The binder covered a patch of strands and neighboring loops on a gammaproteobacterial protein annotated as the ferredoxin subunit of a nitrite reductase or a ring-hydroxylating dioxygenase. This surface mixed charged and polar side chains with a few hydrophobic ones. The binder was a nanobody of 116 residues, numbered here sequentially, as is the target, and not by an antibody scheme.

Target sequence: MSTTPTPGASALDKRKLLVCASADLTDRQHRIIPVLFKHEPQSAIVLRHGGQVFAYLNQCVHMVRRLDCMHDAVFDAEHEHLRCSMHGIVYDPTTGESLSVLCSGERLEPLRSMEIDGQVYLVDKRVTSPT

Starting nanobody: QVQLVESGGGLVRTGGSLRLSCAASGSISDDNFMKWYRQAPGLQREWIATIFSEGNTNYASSVEGRFTGSRENEETVYLYLNNLEPEDTAVYYCEVDDEDTNENYWGQGTQVTVSS

Predicted starting complex, target first:
């Protein structure tokens, strides 16, 4: 008698939050979308880097503020790193880790994401649609 | 707590092959994503593959066609490195994003050295 269900595929299907078509998220580009994170209004940064989708809660580790709060950009000018507009903390887009001496050892909160059948989704238990 | 251990690195000639493994210990979600990164001396860490819970794998363009990821079970994944070139020389790390703890964990890495 087994009590170990296999919730992976079914649970992922139920948690999918559509972000955009894969073709609409090009390399070195991002989307900021509204979400509920742990039932609170927040936004998510969803980006493509090196062909892979990565996602993060839009909340800087230095100050509890959105990365784009002072400017409309999340990527730096070269589209190499994510940058907080408040104090310029720089993050690796593929790990979320701070590359700045200030906040060394800190990272953006990663959100689980998946790209399936030409669509980009958030598949994180903590994330739901705001509507 | 989750601990990750990479193994299978070593010295290999250009054109050679290696199999890396990443084994998790401790309590880990069976719905996890395991990622491979590498870091050459003096360079930034580079993402190279994501192995999803179902076992499908996405690759960075720099390694696609040469590297193959696979998942044995919830605790263990592999990365098959084929047709290795000197620029593949790096420390290879695995990382897991554990859904139940909302934490990520890194291994200590395994060295791969490709000689001319």
């Amino acid at each position: 008698m087994s009590t170990t269900p296999t919730p992976g595929a079914s649970a992922l299907d139920k948690r999918k939050l559509l972000v955009c078509a894969s073709a609409d998220l090009t390399d070195r580009q991002h989307r900021i979308i509204p979400v509920l994170f742990k039932h609170e209004p927040q936004s998510a940064i969803v980006l493509r880097h090196g062909g892979q989708v990565f996602a993060y809660l839009n909340q800087c580790v230095h100050m509890v503020r959105r990365l784009d709060c002072m400017h409309d950009a999340v990527f730096d000018a070269e589209h190499e790193h994510l940058r907080c507009s408040m104090h310029g903390i720089v993050y690796d887009p593929t790990t979320g880790e701070s590359l700045s001496v200030l906040c060394s050892g800190e990272r953006l909160e990663p959100l689980r994401s998946m790209e399936i059948d030409g669509q980009v989704y958030l598949v994180d238990k903590r994330v739901t649609s705001p509507t | 707590q989750v601990q990750l251990v990479e193994s299978g690195g070593g010295l290999v000639r250009t054109g050679g092959s290696l199999r890396l493994s990443c084994a998790a210990s401790g309590s880990i979600s069976d719905d996890n994503f395991m990622k491979w990164y590498r870091q050459a001396p003096g360079l930034q860490r580079e993402w190279i593959a994501t192995i999803f819970s179902e076992g499908n794998t996405n690759y960075a363009s720099s390694v696609e066609g040469r590297f193959t990821g696979s998942r044995e079970n919830e605790e263990t994944v592999y990365l098959y490195l084929n047709n290795l070139e000197p620029e593949d020389t790096a420390v290879y790390y695995c990382e897991v994003d554990d859904e139940d703890t909302n934490e990520n964990y890194w291994g200590q890495g395994t060295q791969v050295t490709v000689s001319s």

At the start, the nanobody's CDR3 lay along the target's basic residues R107, R112, K125 and R126. Its F33, in CDR1, rested against target R112, M114 and V123, and its F52, in CDR2, also met M114. The framework covered target Q52, F54, T94 and T95.

All structures and outcomes here express a computer model's view of the interface, and none was measured in a laboratory. Each design was made by editing the nanobody that was best so far, the incumbent, and was compared with it.

## Design 1

The edits were K35Q, T50S, S53R and N102G, and the predicted hold on the target became looser. The variant could not be placed reliably, so only the old contacts offered clues. Binder K35, T50 and S53 had been peripheral, whereas N102, in CDR3, had hydrogen-bonded to target R126. Glycine removed that side chain and probably loosened the loop, though the other edits may have contributed. The starting nanobody remained the incumbent.

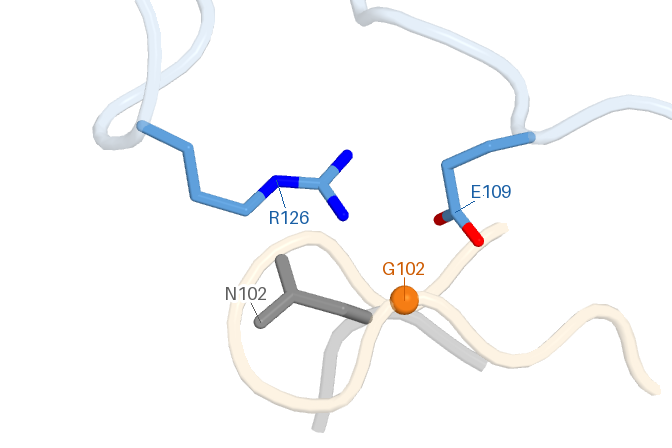
N102G is overlaid on the earlier pose near target E109 and R126, with the old side chain gray, the new residue orange and target residues blue. Throughout, dashed lines are the polar contacts of just the one model drawn; some don't hold up in repeat predictions, and the text doesn't count them.

## Design 2

With Y59K, N102S and N104T, predicted affinity rose greatly. In CDR3, S102 kept the hydrogen bond to target R126 and added one to E109, while T104 preserved the asparagine's hydrogen bond and contact with target R107. Binder D97 also came against target P110. K59, in CDR2, made no lasting contact. Small hydroxyl side chains may have fitted these charged neighbors better, but no edit could be credited alone. All three were carried forward in the new incumbent.

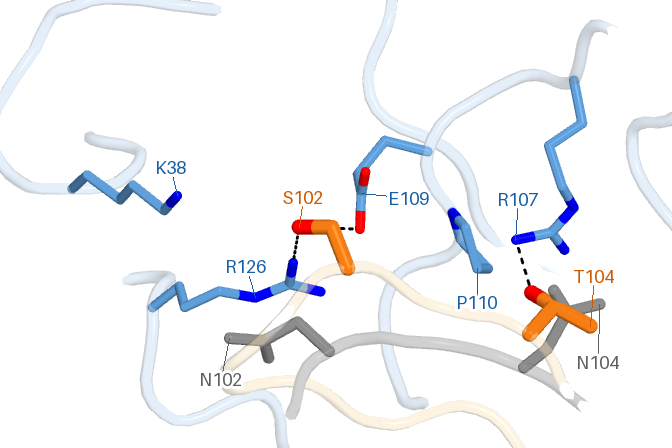
N102S and N104T are shown with target K38, R107, E109, P110 and R126.

## Design 3

The predicted effect of F33W, F52Y, E99P and T104Y on binding was favorable. The larger W33 held on to target R112, M114 and V123, gaining S113 and leaving L12, while Y52 stayed on M114. Y104 exchanged a hydrogen bond to target R107 for contact with both R107 and P110.

Binder E99 had formed salt bridges with target R15 and R112, but had also sat near the like charge of D124. Proline removed that repulsion, still lay against R112, and presumably stiffened CDR3. Binder E95 and D97 gained salt bridges to target R107 and R112, respectively, although D31 lost its bridge to R15 and S102 its bond to E109. This design became the incumbent, with all four edits.

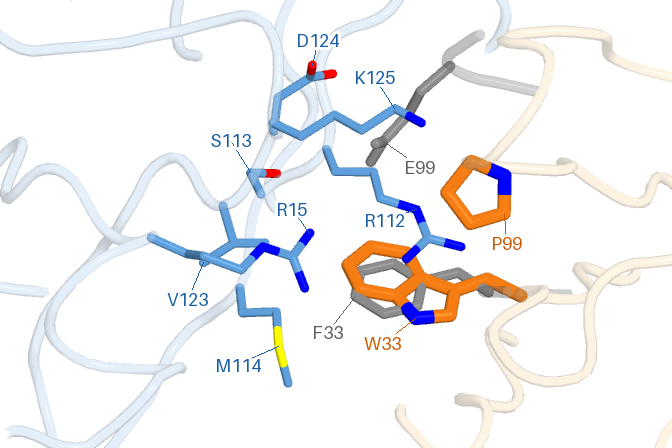
E99P and F33W are shown with target R15, R112, S113, M114, V123, D124 and K125.

## Design 4

E95T, D97S and Y104F, all in CDR3, amounted to a large predicted setback. No dependable complex emerged. The first two edits removed the acids that had paired with target R107 and R112, plausibly a poor trade against so basic a surface, and the third removed the tyrosine hydroxyl. The incumbent stood.

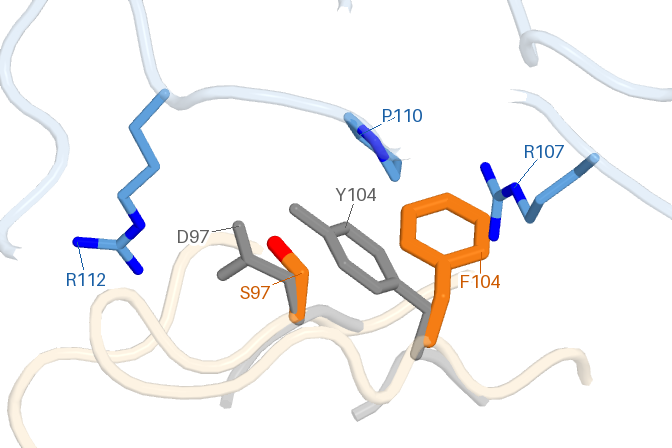
Y104F and D97S are overlaid on the earlier pose beside target R107, P110 and R112.

## Design 5

The edits were E54D, K59Y, D97Y and E103K, and the predicted hold was neither tighter nor looser. The nanobody shifted on the target. Y97 gave up the salt bridge to target R112 but hydrogen-bonded to E109 and R126 and touched P110. In CDR2, D54 took up a bridge to R112 and Y59 made a backbone hydrogen bond to target Q52. Binder D31 moved from R112 to K125, and K103, like the glutamate before it, found no steady partner. Gains and losses apparently balanced, and the edits were not kept.

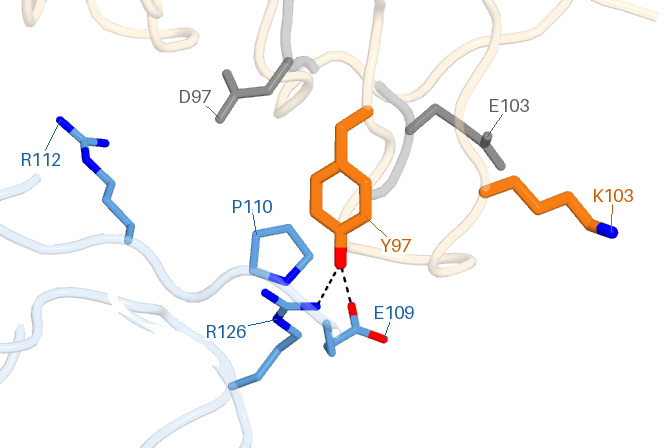
D97Y and E103K are shown with target E109, P110, R112 and R126.

## Design 6

With E95P and Y104F, predicted affinity fell sharply, and the binding position became uncertain. Both old residues had engaged target R107. Proline could not replace the glutamate's salt bridge and may also have distorted the strand leading into CDR3. Its effect could not be separated from that of Y104F, and the incumbent was unchanged.

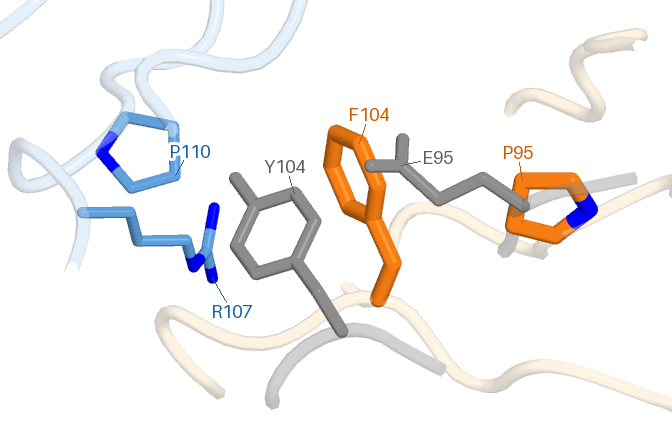
Y104F and E95P are shown with target R107 and P110.

## Design 7

The predicted effect of Y52D and D97E was strongly unfavorable. E97 kept the salt bridge to target R112, but D52 only grazed M114, where the tyrosine ring had rested. A short, charged side chain is generally a poor partner for methionine. The pose also shifted, costing framework Y37 its packing against target T94, and W106 its contacts with target T95 and E97. Either edit could have caused the shift, and neither was kept.

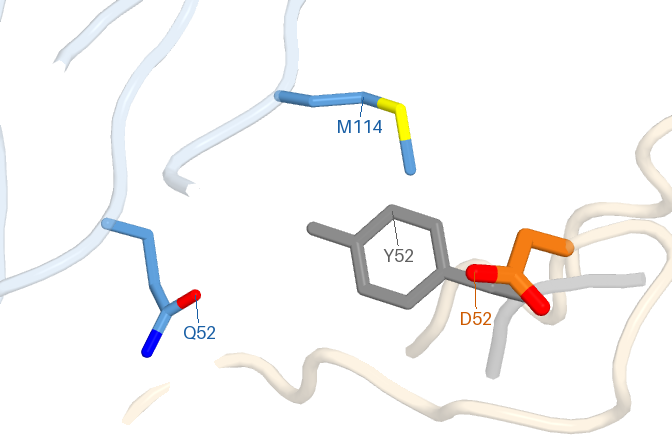
Y52D is shown with target Q52 and M114.

## Design 8

D31G, N58Q and Y104F proved a large setback in the prediction. In CDR1, G31 retained the backbone hydrogen bond to target R112 but had no charge for the salt bridge. F104 still met target P110 but no longer R107. In CDR2, Q58 gained a hydrogen bond to the backbone of target G51, which seemingly did not compensate for the weaker engagement of the arginines. The incumbent stayed.

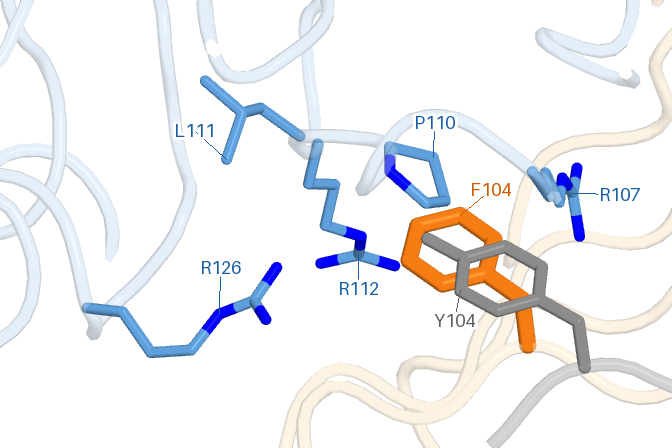
Y104F is shown with target R107, P110, L111, R112 and R126.

## Design 9

The edits were K59Y, P99E and Y104N, and the modelled hold became much looser. Each restored a starting residue. E99 regained its salt bridge to target R112, along with its closeness to the negative D124. N104 touched target R107 but not P110, and Y59 had no stable contact. As the pose moved, binder W33 lost target S113 and W106 lost T95. The result suggested that an added salt bridge could not offset nearby repulsion and reduced packing. The incumbent was retained.

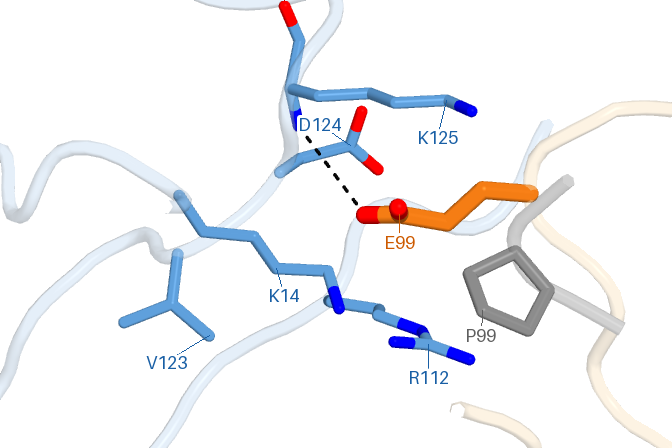
P99E is shown with target K14, R112, V123, D124 and K125.

## Design 10

With Y52Q, N56S and Y104L, predicted affinity fell. The glutamine only brushed target M114, S56 lost the asparagine's marginal contact there, and L104 reached target P110 but not R107. The nanobody shifted, and although it made some new contacts, framework Y37 and Q44 lost their hydrogen bonds to target T94 and H81. Flat rings seemed to suit the methionine and arginine better than these replacements did. None of the edits was carried forward.

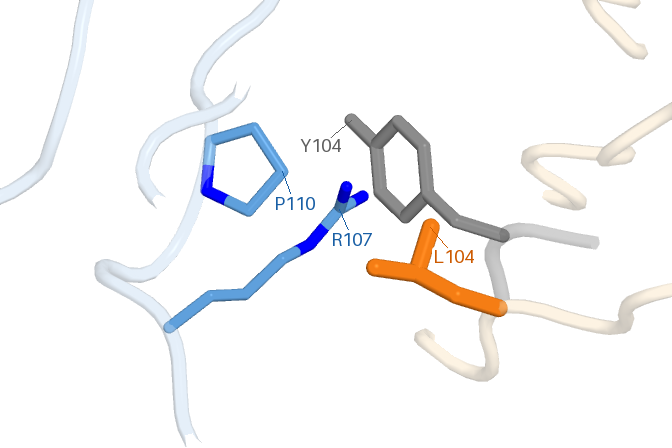
Y104L is shown with target R107 and P110.

## Design 11

The predicted effect of D31I and Y52T was strongly unfavorable, and the model settled on no trustworthy arrangement. Isoleucine could not supply the charge that binder D31 had offered target R112, and threonine was probably too short to cover M114 as tyrosine had. The incumbent stood.

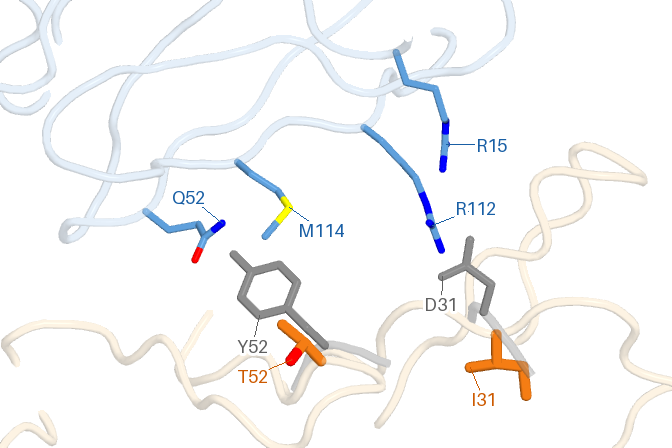
D31I and Y52T are overlaid on the earlier pose beside target R15, Q52, R112 and M114.

## Design 12

D31E, W33Y and K35T, all in CDR1, were a large computed setback. The complex was too uncertain to yield new contacts. Glutamate preserved the charge facing target R112 but lengthened its reach, and tyrosine offered less surface than W33 had spread across target R112, S113, M114 and V123. Binder K35 had scarcely met target F54, though it may have supported neighboring side chains. The edits were dropped.

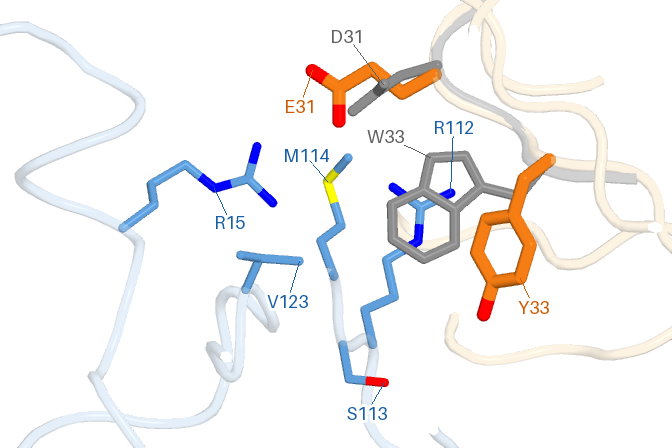
W33Y and D31E are overlaid on the earlier pose beside target R15, R112, S113, M114 and V123.

## Design 13

The edits were T50S, S102R and Y104M, and the predicted hold became far looser, with no reliable placement. Binder T50 had hydrogen-bonded to target Q52, which serine could in principle also do. R102 introduced a positive charge where serine had lain near target R126, inviting repulsion, and M104 removed the ring from target R107 and P110. The incumbent remained.

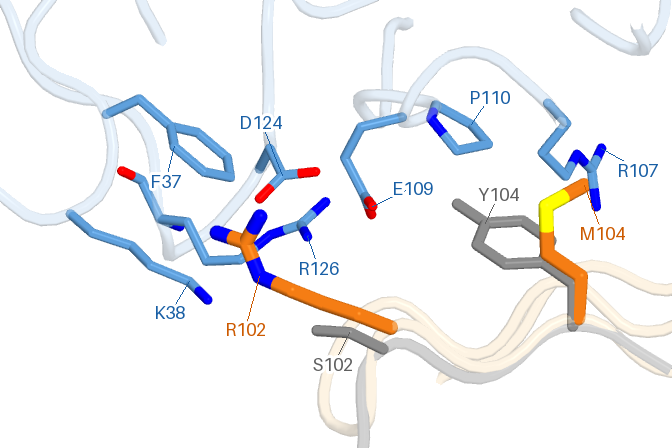
S102R and Y104M are overlaid on the earlier pose beside target F37, K38, R107, E109, P110, D124 and R126.

## Design 14

With Y52Q, P99I and D100E, expected affinity fell steeply. Again the binding position was unresolved. The edits took the ring from target M114, removed the proline that had lain against R112 and probably constrained CDR3, and lengthened an acid near target K125. Their separate costs were unknown, and none was kept.

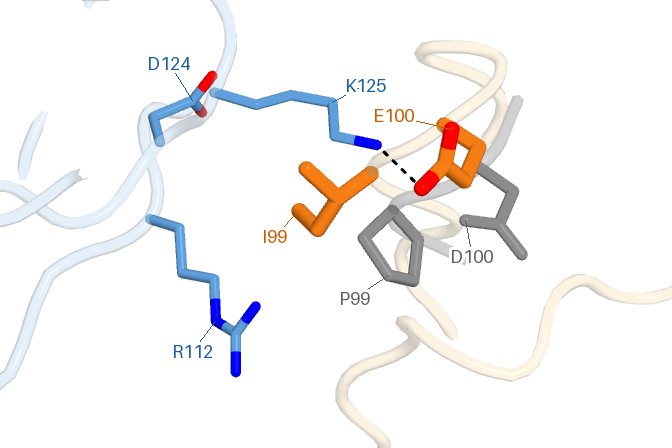
P99I and D100E are shown with target R112, D124 and K125.

## Design 15

The predicted effect of D31Q, W33Y and K35W was strongly unfavorable, and no credible complex formed in the model. Glutamine neutralized a partner of target R112, and tyrosine again shrank the ring at binder position 33. Moving tryptophan to position 35, near target F54, did not rescue the design and may have crowded the interface. The incumbent stayed.

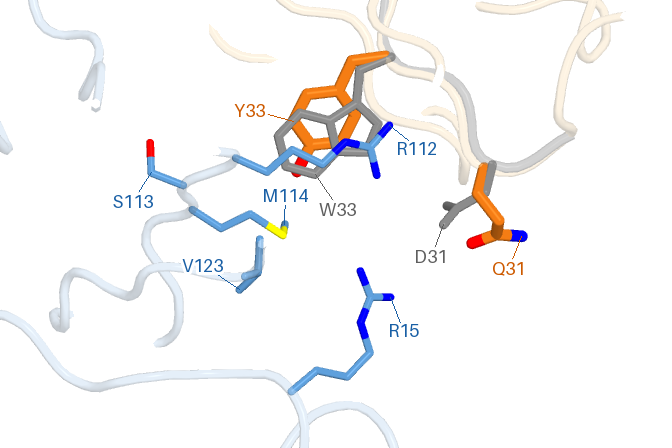
W33Y and D31Q are overlaid on the earlier pose beside target R15, R112, S113, M114 and V123.

## Design 16

N56E and S102Y gave a predicted improvement. Binder S102 had by now only skimmed target R126, whereas Y102 lay against it, as suits an aromatic ring beside an arginine. E56, like the asparagine, made only slight contact with target M114. Tyrosine was therefore the likelier contributor, though it was not tested alone. The gain came despite binder D31 losing its salt bridge to target R112, and both edits were kept.

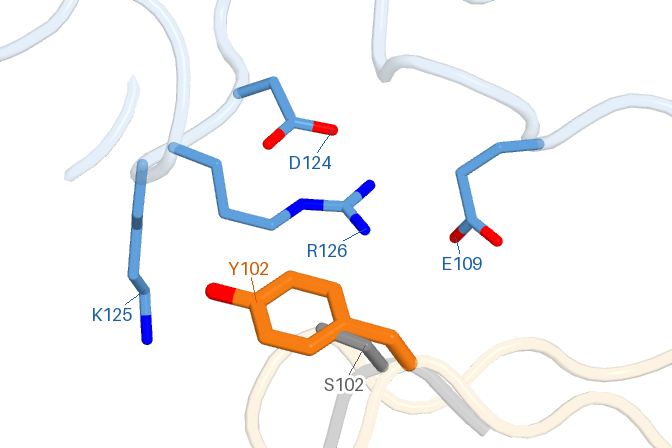
S102Y is shown with target E109, D124, K125 and R126.

## The final design

Design 16 was the best overall, with a confidently modelled interface and far better predicted binding than the start. It carried F33W, F52Y, N56E, Y59K, E99P, N102Y and N104Y.

Final nanobody: QVQLVESGGGLVRTGGSLRLSCAASGSISDDNWMKWYRQAPGLQREWIATIYSEGETNKASSVEGRFTGSRENEETVYLYLNNLEPEDTAVYYCEVDDPDTYEYYWGQGTQVTVSS

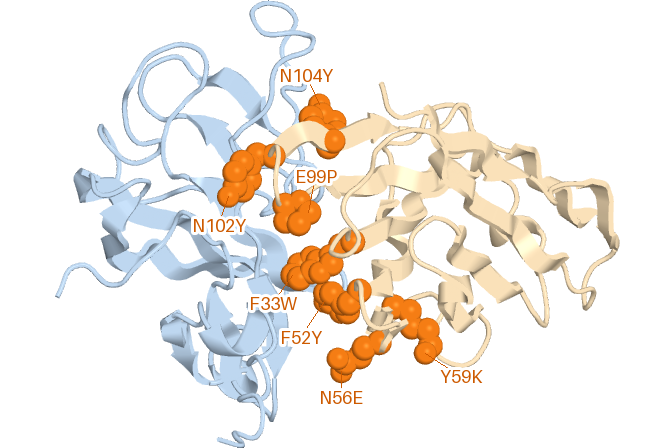
The whole final complex is shown with the target pale blue, the binder pale orange and the side chains that differ from the start as orange spheres.

## What the target wanted

The predictions favored broad aromatic side chains on this arginine-rich surface: binder W33 across target R112, S113, M114 and V123, Y52 on M114, Y102 on R126 and Y104 on R107. They also favored acids facing basic residues, with binder D97 paired to target R112 and D100 to K125, and proline at position 99, near target D124. Binder D31 contributed a backbone hydrogen bond to R112, and designs that replaced it or E95 fared poorly.

Beneath these loops, binder Y37, W47 and W106 covered target F54, T94 and T95, Q44 bonded to target H81, and T50, Y52 and N58 bonded to target Q52. The predictions argued against disturbing this footing, replacing the rings at binder positions 33, 52 or 104 with smaller side chains, or placing a positive charge beside target R126 or a negative one beside D124. Because edits always came in groups, these preferences remained inferences about combinations of residues.